# Side chain by side chain: a minibinder for isopentenyl phosphate kinase

Isopentenyl phosphate kinase makes isopentenyl diphosphate, a building block of isoprenoids. The site considered here is formed mostly by helices and loops, and mixes hydrophobic side chains with many charged ones.

Target sequence: MLEYENLDLEQQMAVRVAIKLGGGLISDKSSMKKFNPDAVERVVDAIFPISELEVSIILVHGAGSFGHLLAKKWKIAEGMKTEISKDQREAVEEIRSDMRELNELIIDKFTERGLACIGHPPSEWAIGTGARFMGDISVFERAPGEPIPVTFGDVVETDDERGFGILSGDDLMFRLSTELDVTHSIFLIGDADGVMSSPPSEEGSELITHLRSELEMEGVHDTDIDVTGGIRLKIDRALEISKEVDEVWIIDGRKPNRILELLTSGQTKGTKILRG

Starting binder: MSRRSPANRRARAARRARMRRGGPDLQFLLPFIERNNRQIDLAERKGYDPDVVDRLSAQLEAIEDAAEAGSPEDDIHGLIRDLKHALRRAVASR

Computed backbone of the complex, before any changes:
Amino acid sequence: MLEYENLDLEQQMAVRVAIKLGGGLISDKSSMKKFNPDAVERVVDAIFPISELEVSIILVHGAGSFGHLLAKKWKIAEGMKTEISKDQREAVEEIRSDMRELNELIIDKFTERGLACIGHPPSEWAIGTGARFMGDISVFERAPGEPIPVTFGDVVETDDERGFGILSGDDLMFRLSTELDVTHSIFLIGDADGVMSSPPSEEGSELITHLRSELEMEGVHDTDIDVTGGIRLKIDRALEISKEVDEVWIIDGRKPNRILELLTSGQTKGTKILRG
Amino acid sequence: MSRRSPANRRARAARRARMRRGGPDLQFLLPFIERNNRQIDLAERKGYDPDVVDRLSAQLEAIEDAAEAGSPEDDIHGLIRDLKHALRRAVASR
Repeated sequence: MLEYENLDLEQQMAVRVAIKLGGGLISDKSSMKKFNPDAVERVVDAIFPISELEVSIILVHGAGSFGHLLAKKWKIAEGMKTEISKDQREAVEEIRSDMRELNELIIDKFTERGLACIGHPPSEWAIGTGARFMGDISVFERAPGEPIPVTFGDVVETDDERGFGILSGDDLMFRLSTELDVTHSIFLIGDADGVMSSPPSEEGSELITHLRSELEMEGVHDTDIDVTGGIRLKIDRALEISKEVDEVWIIDGRKPNRILELLTSGQTKGTKILRG
Repeated sequence: MSRRSPANRRARAARRARMRRGGPDLQFLLPFIERNNRQIDLAERKGYDPDVVDRLSAQLEAIEDAAEAGSPEDDIHGLIRDLKHALRRAVASR
């Protein structure tokens, strides 16, 4: 805490990249708790050359299949329900344990490549859900070359009648990107080049290279802004981030070399979110 | 007189204290305002041009004014973005 508030102004204004590894990239969403080590390893390999620059990195990852089934079964996103609250509390602890397991698997891949990371489970420091969740995020402000701070979607306590709820990786990206002088906010997805005009599997689906507002999404037609990968929330948070951050992107995480391409050339294949 | 004179610093501190007691919208914006204030204080301590520091301070005051006036959230975020750009330009030109 103390030491991070002492960064000099040049360090605070340096290039800082917040990168979210989407749940559909890091796990197989059709199978419970099926980690995708090859996808994560490719991302780690792409981040390694970035870590050798004067760039600080903040990592966020989604839950993927590590929390989804129990959260859905016990309606954890809806908060405490008196009739099932004992079962819900047990599920909350199991989900938290599963998310720490996923975080460890991801950090292990970074460690294998020689990159130091530190995980920060939101259940330990965050209260509330949504983009305005509460909690001290100062630990995520690190100098280039320091261990990379990592956080993730998790079940958190709330200060209202719900008692608990789900804080998403996309909500985390909002506060981290807007409050810590992030220069690039990058959302990695696992199934498309970026935001698509229709579901990626459909004939005629096209990459939307620039997206300015929800009205443009409506005209683009929700690609059945469907629950596939949670793209609608991701777009909403990315649009909110773009009000303060110049470079906000949704990029295919299966091709993670596009991150370095973006940082060095200013452009890559993906969806750039524009301030409307 | 400097926008960061002792009297003006006390006025800004009192302003932030009022905002801490304000409703959720003001409390949500406070981390942004407090961070920018610390950054401008740091620029002053590091010997940046006093005119640059005063301009940055004026931009921060505009954000505080907009927040207390209940301006649309998008307008306030735009002002914050402008201040971040100004801070980066100040660092780059140092």

The binder has 94 residues and meets the target mainly through its second and fourth helices. Each mutant is made from, and compared with, the best design so far, called the parent. All structures and binding effects here are computed predictions, not laboratory measurements.

## 1. Tyr48Met

Tyr48Met makes predicted binding much weaker. The parent's tyrosine sits in a loop and rests against target Leu9, whereas the mutant cannot be placed reliably on the target. Methionine is hydrophobic too, so the ring's shape or rigidity may be what matters.

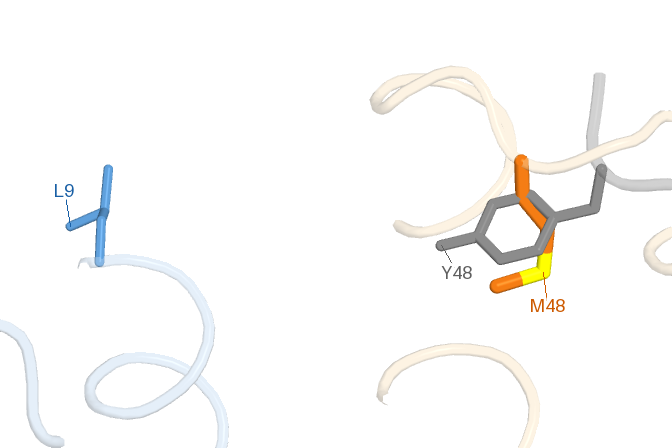
Tyr48Met beside target Leu9, with the old side chain in gray, the new one in orange and the target in blue. The close-ups each come from a single predicted structure, whose polar contacts are dashed; some don't hold up in repeat predictions, and the text doesn't count them.

## 2. Glu73Tyr

With Glu73Tyr, predicted affinity is far lower. The glutamate, in helix 4, forms a salt bridge with target Arg132, while tyrosine only grazes target Phe174. Binder Leu42 and His77 also lose packing contacts. A neutral ring seems a poor trade for a charge pair.

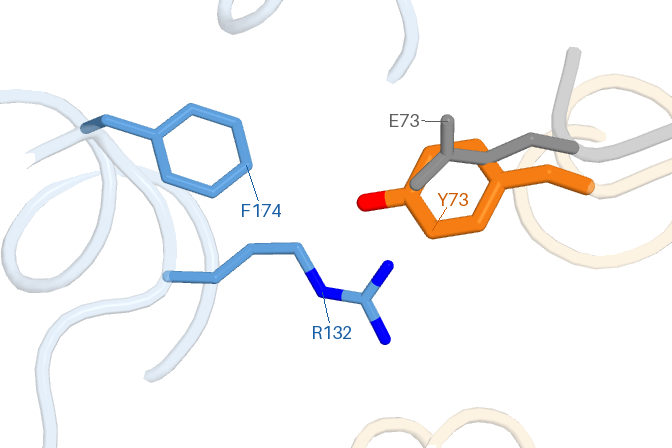
Glu73Tyr with target Arg132 and Phe174.

## 3. Arg88Leu

Arg88Leu sends computed binding sharply down. This helix 4 arginine lies against target Met13 and hydrogen-bonds to the backbone of target Asp181. With leucine, no dependable complex emerges, perhaps because it can offer packing but no hydrogen bond.

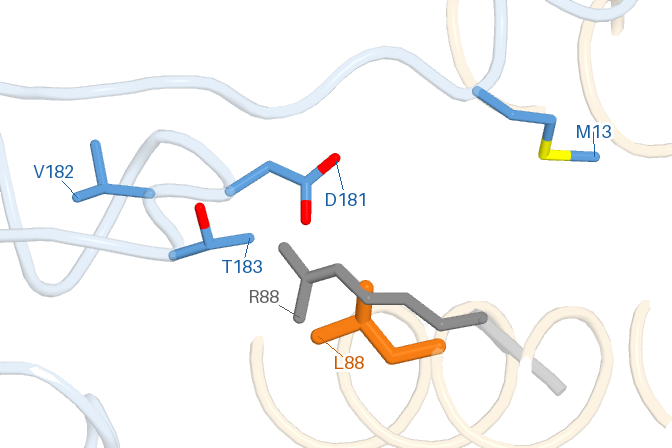
Arg88Leu with target Met13, Asp181, Val182 and Thr183.

## 4. Phe28Ser

The Phe28Ser mutant is predicted to bind more weakly. From helix 2, the ring presses against target Arg132 and Phe174, while serine makes no lasting contact. Binder Phe32 and Leu42 lose some packing too. Serine is probably too small and polar to cover this patch.

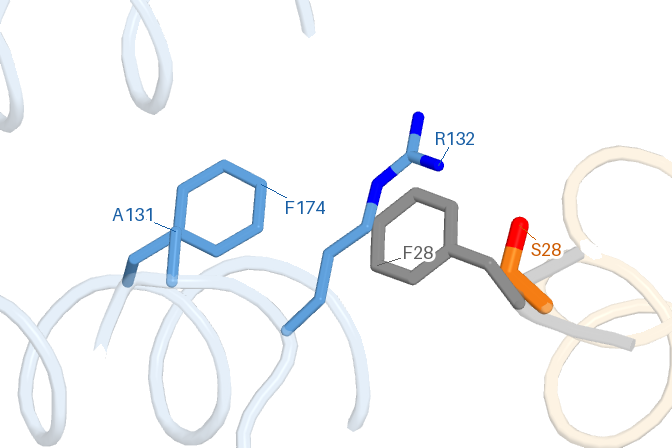
Phe28Ser with target Ala131, Arg132 and Phe174.

## 5. Arg81Trp + Leu87Val

Together, Arg81Trp + Leu87Val are expected to reduce affinity greatly. In helix 4, Arg81 forms a salt bridge with target Asp246 and touches target Glu244 and the like-charged Arg275, while binder Leu87 just brushes target Met13. The mutant has no trustworthy bound arrangement. Trading charge for bulk is a plausible cause, but neither swap is tested alone.

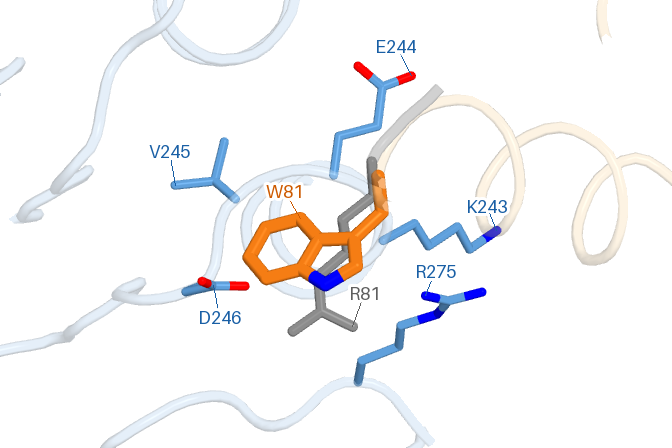
Arg81Trp overlaid on the parent's pose, near target Lys243, Glu244, Asp246 and Arg275.

## 6. Arg88Phe

Predicted binding is much weaker with Arg88Phe. Arginine's contacts with target Met13 and Asp181 give way to an uncertain placement of the whole binder. An aromatic ring fares like leucine, suggesting that hydrophobic contact alone is insufficient here.

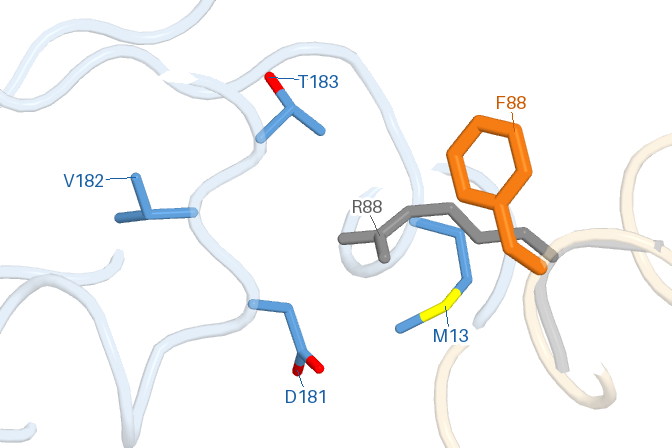
Arg88Phe overlaid on the parent's pose, near target Met13, Asp181, Val182 and Thr183.

## 7. Val91Gly

Val91Gly gives a far lower predicted affinity. The valine, late in helix 4, nestles against target Leu9, Glu10 and Met13, and the mutant finds no convincing fit. Glycine removes that packing surface and may also loosen the helix.

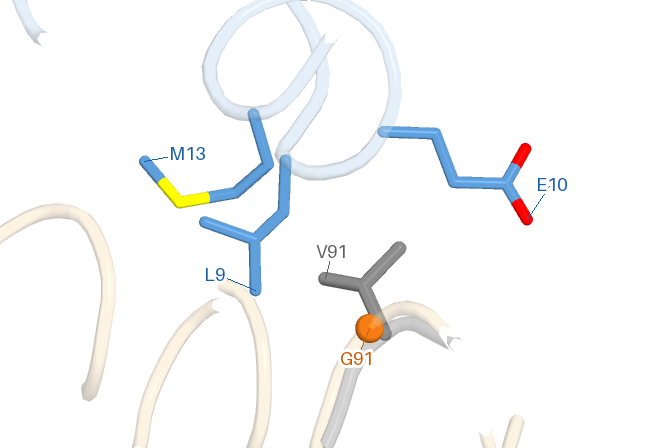
Val91Gly overlaid on the parent's pose, near target Leu9, Glu10 and Met13.

## 8. Gln39Asn + Glu73Asp

Computed binding goes down steeply with Gln39Asn + Glu73Asp. In helix 2, Asn39 still touches target Leu9 but lacks glutamine's hydrogen bonds to target Gln12 and Asp181. Binder Asp73 loses the salt bridge to target Arg132, and binder Phe32 sheds some packing. Each swap keeps the functional group but removes one carbon, so reach probably matters at one or both positions.

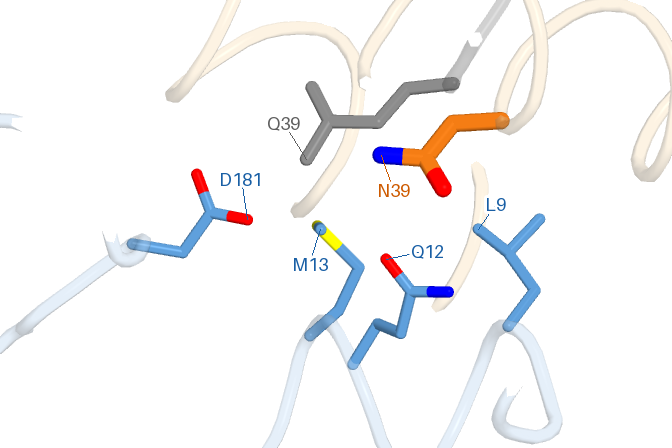
Gln39Asn with target Leu9, Gln12, Met13 and Asp181.

## 9. Lys84Asn + His85Arg

The Lys84Asn + His85Arg mutant is predicted to bind far more weakly. In the parent's helix 4, the lysine pairs with target Glu244 and hydrogen-bonds to the backbone of target Thr178, while the histidine hydrogen-bonds to target Asp246. The mutant's position on the target is unresolved. Asparagine lacks lysine's charge and length, though either swap could be responsible.

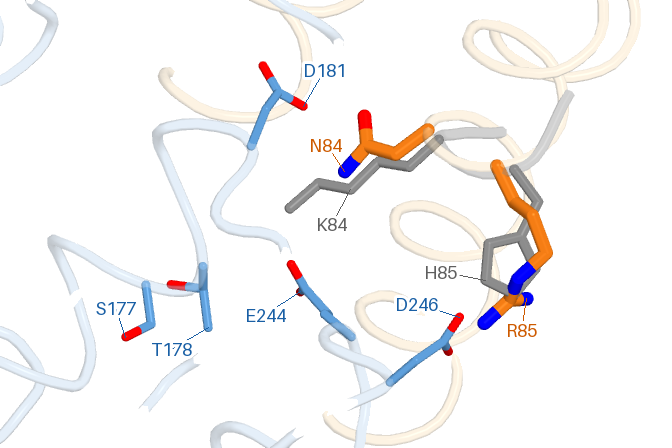
Lys84Asn + His85Arg overlaid on the parent's pose, near target Thr178, Asp181, Glu244 and Asp246.

## 10. Pro31Arg

Pro31Arg makes predicted binding much stronger, and this mutant becomes the parent. The proline, in helix 2, hardly reaches target Glu179. Arginine lies against that glutamate, forms a salt bridge with it and hydrogen-bonds to the backbone of target Arg132 and Phe133. Elsewhere, binder Lys46 gains a salt bridge to target Asp8, while binder Leu42 and His77 lose some packing.

The new polar contacts appear to outweigh the nearby positive charge of target Arg175. Removing a proline may also steady the helix.

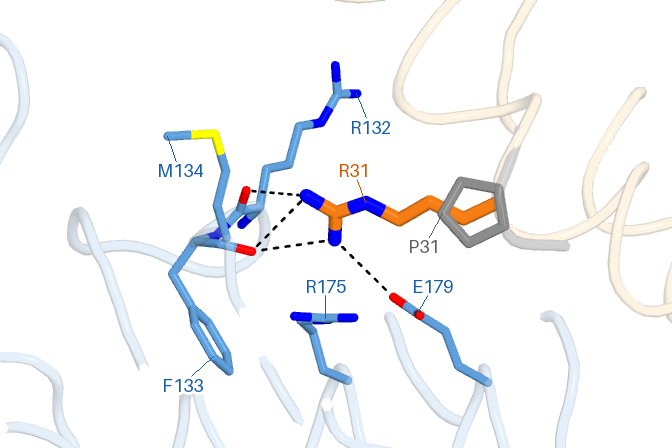
Pro31Arg with target Arg132, Phe133, Met134, Arg175 and Glu179.

## 11. Arg81Met + Arg88Glu

With Arg81Met + Arg88Glu, predicted affinity is much lower than the new parent's. Binder Arg81 leans on target Glu244 and Arg275, and binder Arg88 hydrogen-bonds to the backbone of target Met13 and Asp181. The mutant yields no reliable complex. Glutamate cannot donate those bonds and may be repelled by Asp181, which fits the other swaps at position 88, though Arg81Met may contribute.

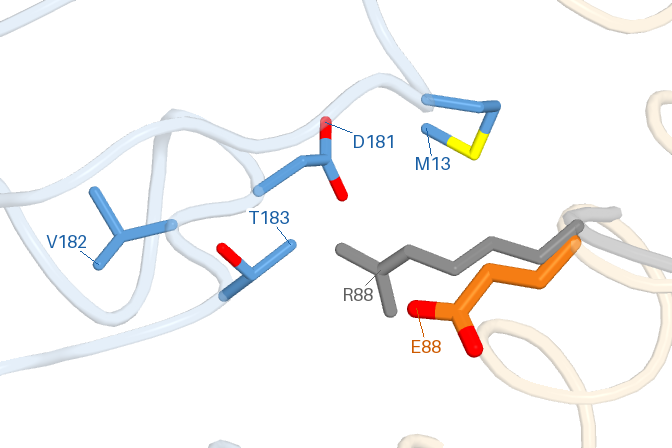
Arg88Glu overlaid on the parent's pose, near target Met13, Asp181, Val182 and Thr183.

## 12. Arg16His + Leu29Phe

Arg16His + Leu29Phe is expected to enhance affinity, and both swaps are carried forward. Neither binder position, 16 in helix 1 or 29 in helix 2, holds a steady target contact before or after. Binder His77 regains its packing against target Lys243, but the contacts offer no clear explanation, and neither swap can take sole credit.

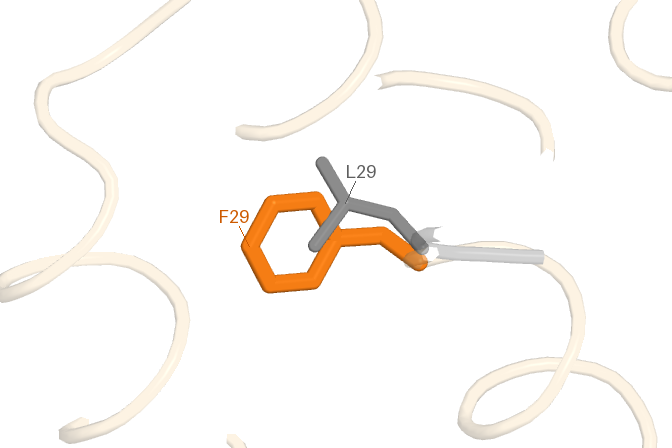
Leu29Phe, with no target residue close enough to draw.

## 13. Gly78Glu

Gly78Glu leaves computed binding about the same, so the parent stays. The glycine, in helix 4, only skims target Lys243, and glutamate finds no consistent partner. A nearby opposite charge does not guarantee a salt bridge.

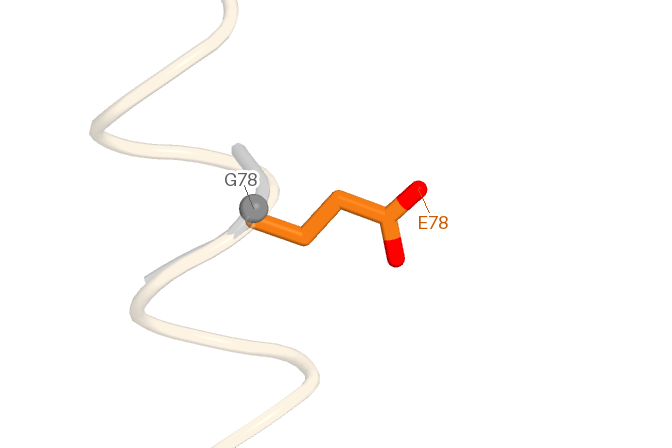
Gly78Glu, with no target residue near enough to show.

## 14. Lys46Arg + Asp74Glu

Predicted affinity hardly moves with Lys46Arg + Asp74Glu, and neither swap is kept. In helix 2, arginine turns a glancing contact with target Asp8 into a salt bridge. In helix 4, glutamate loses aspartate's packing and salt bridge with target Lys243. The gain and loss may cancel.

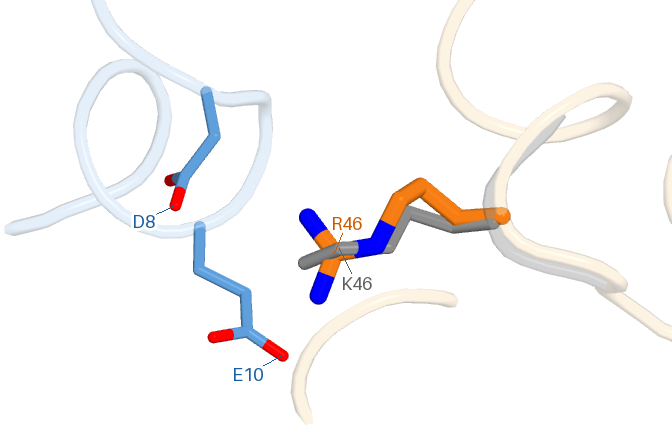
Lys46Arg with target Asp8 and Glu10.

## 15. His16Tyr + Phe32Gln

The His16Tyr + Phe32Gln mutant is predicted to bind about as tightly as the parent, which is retained. Binder position 16 still has no regular target contact. In helix 2, phenylalanine lies across target Thr178, Glu179 and Glu244, which glutamine merely brushes, and binder Arg31 loses its hydrogen bonds to the target backbone. The contacts do not explain why these losses cost so little.

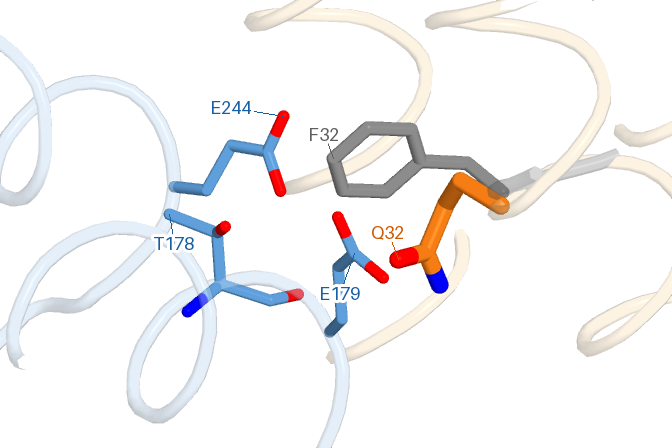
Phe32Gln with target Thr178, Glu179 and Glu244.

## 16. Ile80Met

Computed binding goes down with Ile80Met, so the swap is dropped. Both side chains touch target Glu244 from helix 4. Binder Arg31, Arg81 and Lys84 gain packing, but Arg31 loses its hydrogen bonds to the target backbone and binder Phe32 leaves target Thr178. Branched isoleucine may hold the interface in better alignment, although similar losses are tolerated in the previous mutant.

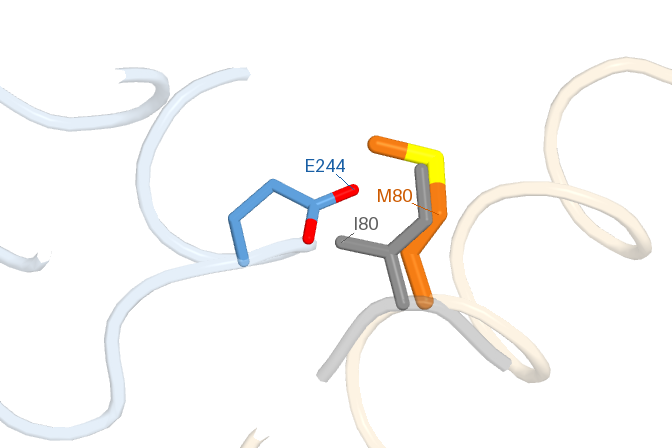
Ile80Met with target Glu244.

## What this target wants from a binder

The best design carries Arg16His + Leu29Phe + Pro31Arg, and its predicted affinity is far higher than the starting binder's.

Final sequence: MSRRSPANRRARAARHARMRRGGPDLQFFLRFIERNNRQIDLAERKGYDPDVVDRLSAQLEAIEDAAEAGSPEDDIHGLIRDLKHALRRAVASR

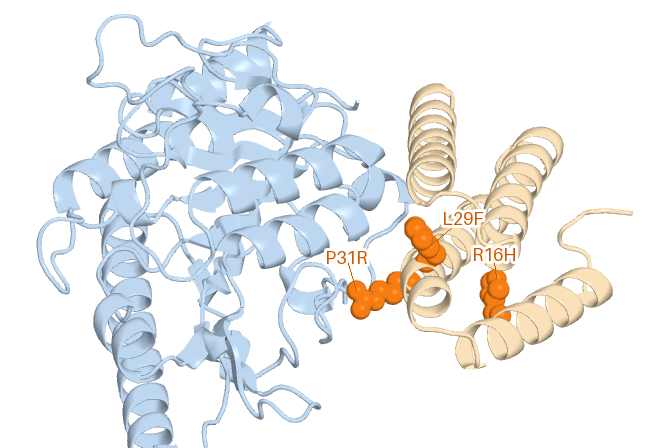
The final complex, with the target in pale blue, the binder in pale orange and side chains that differ from the start as orange spheres.

The predictions favor long, positive side chains that can hydrogen-bond to the target's backbone. The clearest cases are binder Arg31, which also pairs with target Glu179, and binder Arg88, beside target Met13 and Asp181. Binder Lys84 and Arg35 fit the pattern, though the former is changed only in a pair and the latter never. Opposite target Arg132, the preference is for an acid, binder Glu73.

They also favor keeping the hydrophobic contacts: binder Phe28 against target Arg132 and Phe174, binder Tyr48 and Val91 around target Leu9, and isoleucine over methionine at binder position 80. Paired swaps give more tentative support to binder Gln39, Arg81 and His85, and to binder His16 with Phe29 away from the interface. Binder positions 32 and 78 look more tolerant.

For stronger predicted binding, avoid shrinking the packing residues at binder positions 28 and 91, shortening Gln39 and Glu73 together, or replacing the charges at 73 and 88 with hydrophobic bulk.